Changing a nanobody's grip on a bacterial phosphoglycolate phosphatase

The target is phosphoglycolate phosphatase from Rhodobacterales, and the chain shown may be only one domain of it.

Target sequence: MPVDAFLFDKDGTLFDFSETWNTWAADMLAQLSQGDAARAEAMAEAISFDLDQQSFRADSMVIAGTNGEVAAVLAPFVTQMKEAELERFLAQSAASAALSEAVPLADFLDGLLARGKVLGVMTNDAEVSAISQLERSGVLDRFAFVAGFDSGHGAKPDADPLLAFCAAAGVAPERTAMVGDSLHDLIAGAAAGMTRIGVLTGMAEHSDLAPHADVVLPHIGHIPDWLDR

Starting binder, a nanobody, numbered sequentially along the chain: QVQLQESGGGLVQAGGSLRLSCAASGYSIEYFTMGWYRQAPGKEREFVAAIILGGSTYYADSVKGRFTISRDNAKNTVYLQMNSLKPEDTAVYYCAAIDPFPSRRTYWGQGTQVTVSS

Co-folded model of the target and the binder:
Amino acid sequence: MPVDAFLFDKDGTLFDFSETWNTWAADMLAQLSQGDAARAEAMAEAISFDLDQQSFRADSMVIAGTNGEVAAVLAPFVTQMKEAELERFLAQSAASAALSEAVPLADFLDGLLARGKVLGVMTNDAEVSAISQLERSGVLDRFAFVAGFDSGHGAKPDADPLLAFCAAAGVAPERTAMVGDSLHDLIAGAAAGMTRIGVLTGMAEHSDLAPHADVVLPHIGHIPDWLDR
Amino acid sequence: QVQLQESGGGLVQAGGSLRLSCAASGYSIEYFTMGWYRQAPGKEREFVAAIILGGSTYYADSVKGRFTISRDNAKNTVYLQMNSLKPEDTAVYYCAAIDPFPSRRTYWGQGTQVTVSS
């Protein structure tokens, strides 16, 4: 089926979620430990961050938790500042975290636009979070549609938010691709009657995505070659 | 944990103005994304306005040019100035605070009713 439009998931698809937060944690622990290797190891263990691999373990409370919860866990190790000061440090650094784009997004998206494709974003995150992240990457204006769970269209794996993109953009679902890194994306795509493109820049493995996808690509940067095949 | 309390709602005639306030307590919200949402009877909650780190603001198309979001970090408070109100703006308005951490946990206020009569 020819594809005239692409609807992208945000986290794990446009942005490499794990790389973003692994990098942030490594930098934060280095700053707060002040060169004390034993302190760095103790803090990393407290938040389930593997210092050798420079990555979070799957059970890390940082991934699911809040700034205040993480500050409380780390405060015993961070004696150079009060807990309230630590809370502000963590909140500021997280809000300013360098986003790891899955590919150089501006060039990638401009390439699809030059091919006449209509582009959208649908995330189960908040709409304002999607807008903020896309603006920080300088690419918000490339999208005809940006929606979150709170945009009035519902959430994946339901088809409704995907069909809302099609209605808003004036494109047929059968000429649209849903691009995502999780089963929720691909299940929603199937329910909407879309082409389903899985990508491996999230937490899911090829074997998880392949039964639900028309194609599984290493990352979104392979979409132009896929279109030309 | 963050607690949010909205105020300033009420009954107003079409064309009028209201200013909503959202006082936060329990934690400083300086680095949170702060937003206003609304829910009309029988509808899902919808985005109205947001303000992020650095002061950038975002608005739903239906309110652009009429509503202004602002924040006062010293008072830990967010405002929504609503001008040129229309009957279709009638809803419960909620303040939201989005944690900057990876979870992106959202804290909600209790809501304040805005009713715009024609």

Every structure and every binding outcome described here comes from computation; nothing was measured in the laboratory.

The first design makes the change P102R, in the CDR3 loop of the binder. In the starting design P102 sits against two aromatic residues of the target, F17 and W21. Scored by prediction, P102R gives a verdict of loss, and a large one, so the starting design remains the current lead. The model offers no trustworthy placement for R102, so there are no new contacts to read. A likely reason is that a long, positively charged side chain is a poor replacement for a compact, greasy one beside two aromatic rings.

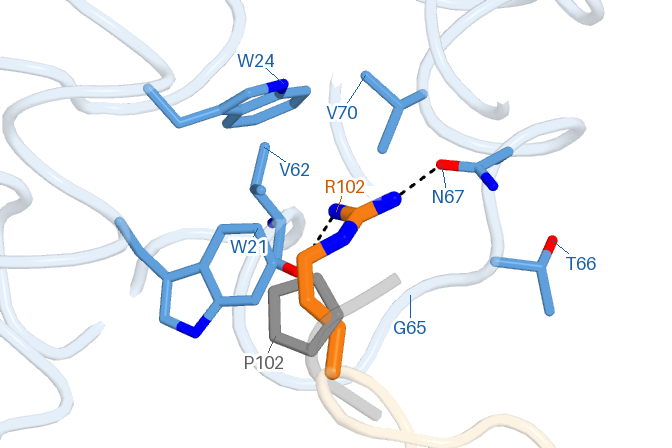
Close-up of P102R, with the old side chain in gray, the new one in orange and target residues, including W21, W24 and V62, in blue. Here and below, any dashes link polar atoms that lie close in one sampled model; the discussion ignores those that don't recur across predictions.

Next comes Y31K, in CDR1. Y31 lies on the target's A91 and Q92, near the edge of the interface. Predicted binding affinity following Y31K turns out lower, by a plain margin, and the starting design stays in the lead. Again the lysine has no reliably modelled position, so the contacts can't explain the drop. One possibility is that a long, charged chain gains little from a surface that includes an alanine.

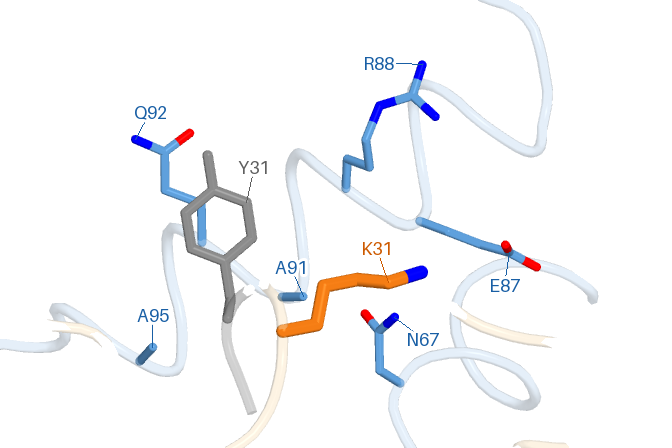
Close-up of Y31K laid onto the earlier design's pose, with target residues E87, R88, A91 and Q92 among those drawn.

P100I returns to CDR3. P100 of the binder rests on a small run of target alanines: A91, A94 and A95. With P100I introduced, the predicted affinity of the binder for the target falls sharply, and the current lead is unchanged. I100 can't be placed with confidence. Isoleucine is greasy too, so loss of hydrophobic character is an unlikely culprit; more probably the loop misses proline's rigidity or its compact shape.

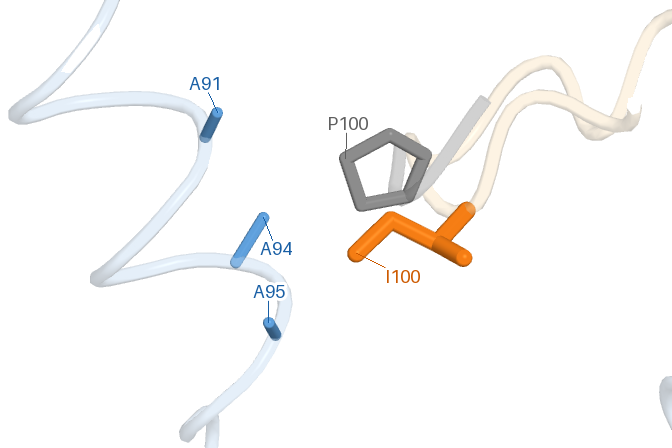
Close-up of P100I, with target residues A91, A94 and A95.

The following design carries two changes in CDR3, D99F/R104T. D99 touches T66 of the target and hydrogen-bonds to the backbone of N67, while R104 lies against D125 and hydrogen-bonds to S129. If D99F/R104T is applied to the binder, binding is expected to go down, and by a lot, so the starting design is kept. Neither new side chain has a dependable pose. The pair removes one negative and one positive charge from a polar part of the interface, which probably hurts, but nothing here says which change does more of the damage.

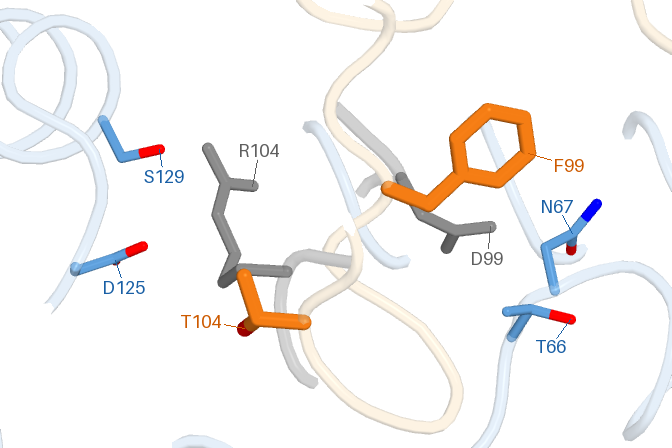
Close-up of D99F/R104T laid onto the earlier design's pose, with target residues T66, N67, D125 and S129.

Y31F comes back to the CDR1 position where lysine was tried. It keeps the aromatic ring that touches A91 and Q92 and removes only the hydroxyl. In terms of predicted binding, Y31F is a large improvement over the running best, and it becomes the current lead. F31 now lies against E87 and R88 of the target instead. Around it, the binder's E30 forms a salt bridge with R88, the backbone of F47 hydrogen-bonds to that of D150, and Y27 hydrogen-bonds to the side chain of E87. In exchange, Y27 gives up its bonds to N67 and to the backbone of E87, and P100 loses its contact with A94. The new salt bridge, pairing opposite charges, is a plausible source of the gain, more so than the phenylalanine itself.

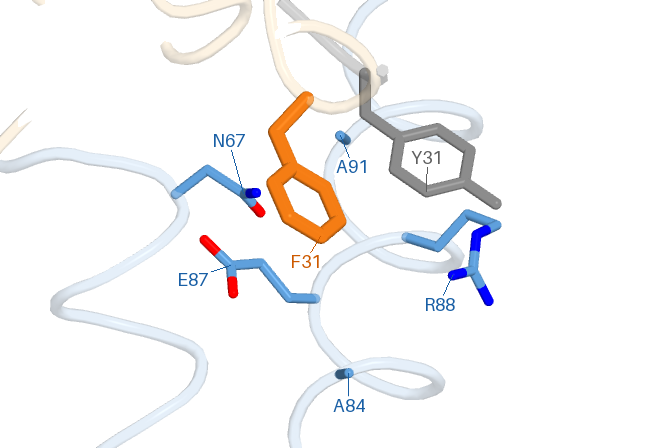
Close-up of Y31F, with the old binder laid onto the new pose and target residues including E87, R88 and A91.

The next design builds on that lead with F31N/G54D, one change in CDR1 and one in CDR2. F31 touches E87 and R88, while G54 has no steady contact with the target. Scored by the same kind of prediction, F31N/G54D comes out as a plain gain, and both changes are carried forward. N31 is smaller and touches only A91, and D54 still meets nothing steadily. E44 of the binder now reaches G152, but Y27 loses its hydrogen bond to E87 and R104 loses its bond to S129. These contacts don't account for the improvement, and since the two changes arrive together, neither can be given the credit.

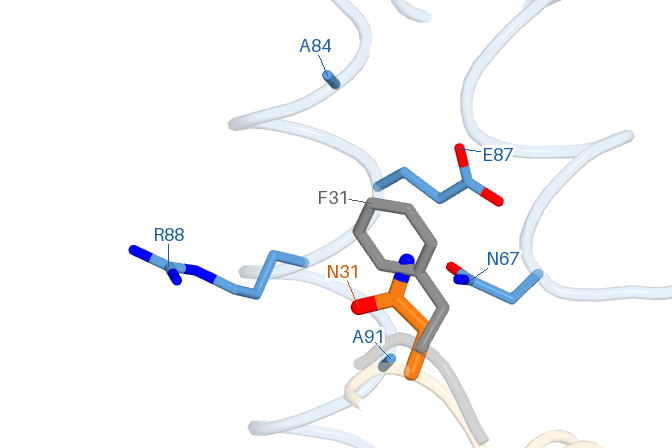
Close-up of F31N, with target residues including E87, R88 and A91.

P102F revisits the CDR3 proline, which in the current lead touches I63 as well as F17 and W21. Predicted affinity following P102F turns out much lower, and the lead stays as it was. The phenylalanine actually touches more of the target, adding F56 and V62 to the original three residues. However, the neighbouring S103 loses the hydrogen bond between its backbone and that of I63. The larger ring probably finds greasy company only by disturbing the loop beside it.

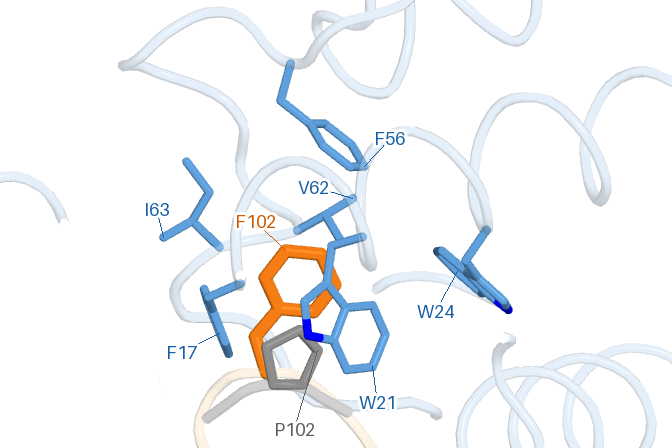
Close-up of P102F, with target residues including F17, W21, F56 and I63.

F101Y changes the residue next door. F101 is buried in the target among W24, V62, T66, N67, V70, L90 and A94. With F101Y introduced, the predicted affinity falls steeply, and the change is not kept. Y101 keeps most of those neighbours but loses L90. P102 also loses I63, and the backbone bond from S103 to I63 goes too. The addition amounts to a single hydroxyl, so the likely problem is a polar group placed in a largely greasy pocket.

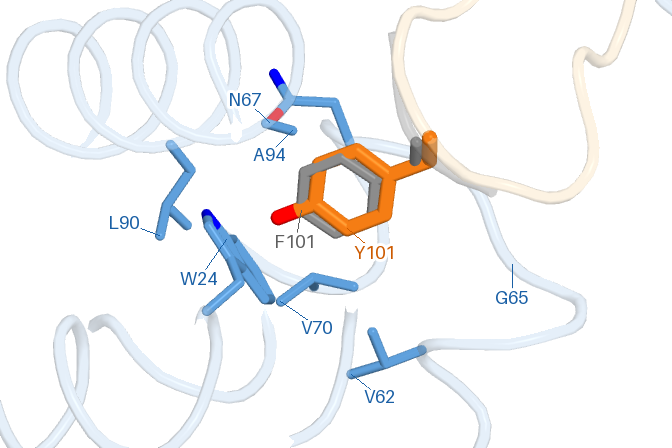
Close-up of F101Y, with target residues including W24, V62, V70, L90 and A94.

P102Y tries another aromatic side chain where P102 meets F17, W21 and I63. If P102Y is applied to the binder, binding is predicted to go down, again by a large margin, and the current lead holds. Y102 touches the same three target residues. R104 even regains its hydrogen bond to S129, and R105 forms a salt bridge with E69. What disappears is the backbone bond between S103 and I63. As with phenylalanine, the extra bulk seems to cost the loop more than the new contacts return, though that is an inference.

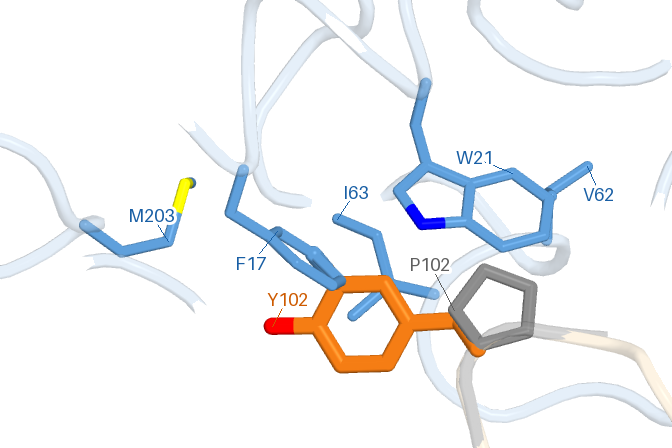
Close-up of P102Y, with target residues including F17, W21 and I63.

T33Y moves to CDR1, where T33 makes only a glancing contact with V128 of the target. In terms of predicted binding, T33Y is a plain improvement over the running best, and it joins the current lead. Y33 lies against A95, V128 and S129, and R104 hydrogen-bonds to S129 once more, while F47 loses its contact with V128. The simplest reading is that a large aromatic side chain covers surface that the small threonine left mostly untouched.

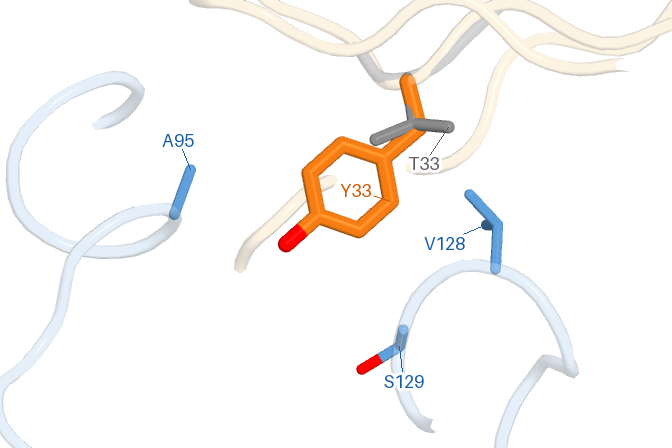
Close-up of T33Y, with target residues A95, V128 and S129.

D99N swaps the CDR3 aspartate for its uncharged near-twin. D99 touches T66 and N67 and hydrogen-bonds to the backbone of N67. Scored computationally, D99N gets a verdict of loss, plain rather than large, and the lead stands. N99 still touches T66, but it now bonds to the side chain of N67 instead of the backbone. R105 gains a salt bridge with E69, which evidently doesn't compensate. Removing the negative charge probably weakens the hold on the N67 backbone.

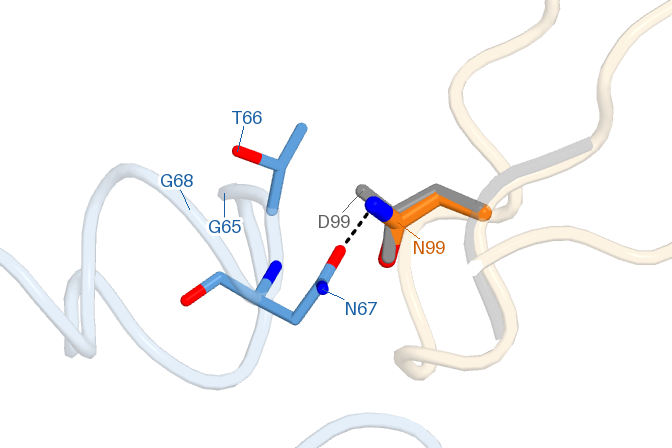
Close-up of D99N, with target residues G65, T66, N67 and G68.

S103F is next in the same loop. S103 is small and well connected: its backbone hydrogen-bonds to the backbone of I63, its side chain bonds to the backbone of G65, and it rests on A64. Predicted affinity following S103F turns out far lower, so serine stays. F103 touches F17 and I63, but both of S103's hydrogen bonds are gone. D99 also loses its close packing with T66 and N67, and P102 loses I63. A bulky ring that can't replace the serine's hydrogen bond is the likely cause.

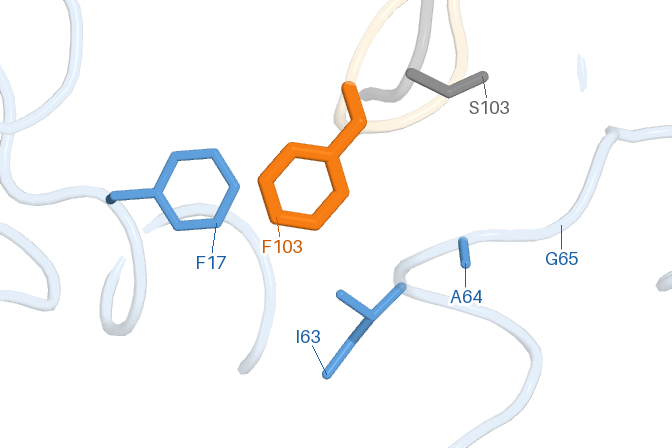
Close-up of S103F, with target residues F17, I63, A64 and G65.

I98F/F101W enlarges two CDR3 side chains at once. I98 only grazes A126 and V128, whereas F101 fills the pocket lined by W24, V62, V70, L90 and their neighbours. With I98F/F101W introduced, the predicted affinity drops heavily, and neither change is retained. No reliable pose emerges for either new residue. Too much bulk in a filled pocket is a reasonable guess, but the pair can't be untangled.

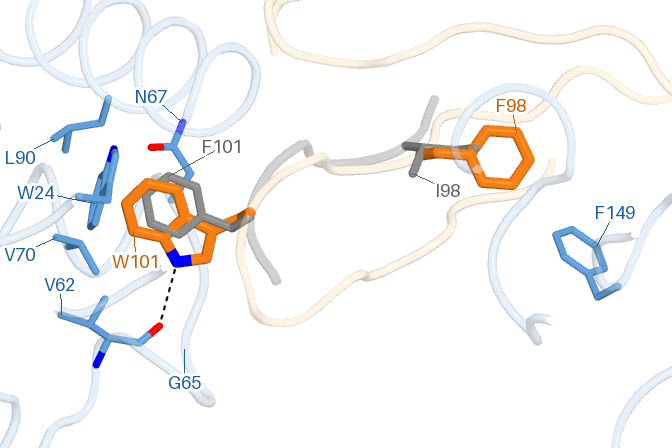
Close-up of I98F/F101W, with target residues including W24, V62, V70 and L90.

The last design, D99E, keeps the negative charge at position 99 and lengthens the side chain. D99 again starts from its contacts with T66 and N67 and its bond to the N67 backbone. If D99E is applied to the binder, binding is expected to go down, by a plain margin, and the lead is not replaced. E99 keeps T66 and the backbone bond but loses its packing against N67. The extra length probably fits this tight spot less well.

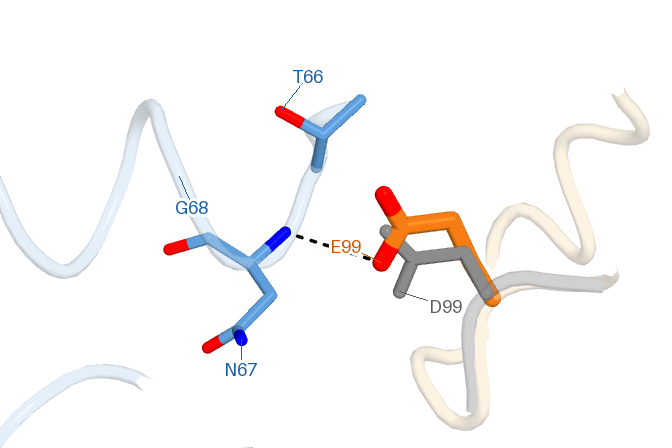
Close-up of D99E, with target residues T66, N67 and G68.

The best design overall is therefore the start plus Y31N, T33Y and G54D, and its predicted binding is far better than that of the starting nanobody.

Final binder: QVQLQESGGGLVQAGGSLRLSCAASGYSIENFYMGWYRQAPGKEREFVAAIILDGSTYYADSVKGRFTISRDNAKNTVYLQMNSLKPEDTAVYYCAAIDPFPSRRTYWGQGTQVTVSS

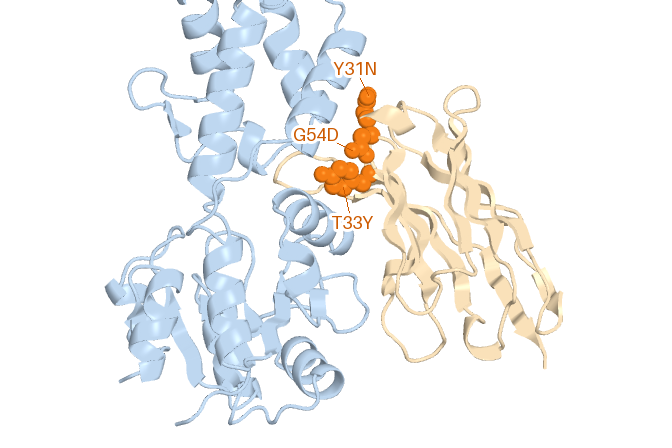
The whole final complex, with the target in pale blue, the binder in pale orange and the side chains that differ from the start shown as orange spheres.

The predictions favor a binder that holds this target mainly through CDR3 and adds contacts from CDR1. Position 101 wants phenylalanine, a greasy ring for the pocket around W24, V62, V70 and L90; a hydroxyl there is heavily penalized, and tryptophan fared badly, though only alongside I98F. Position 102 wants compact proline against F17, W21 and I63, since arginine, phenylalanine and tyrosine all cost a great deal. Proline is also favored at 100, beside the alanines, over isoleucine. Position 103 wants a small side chain that can hydrogen-bond, as serine does, and not a bulky ring.

Position 99 wants aspartate specifically: both its charge and its short length appear to matter, because asparagine and glutamate each lose ground. R104 makes polar contacts with D125 and S129 that look worth keeping, but it was changed only together with D99, so its own value is unproven.

In CDR1, a large aromatic side chain at 33 is favored over threonine, covering A95, V128 and S129. Position 31 is more permissive: phenylalanine beats tyrosine and lysine does worse than tyrosine, while asparagine is favored only in company with G54D, so the share of each remains open. Across the interface, the advice is to keep the CDR3 loop compact and not to judge a change by how many contacts it adds, since larger side chains at 102 touched as much of the target or more and were still predicted to bind far less well.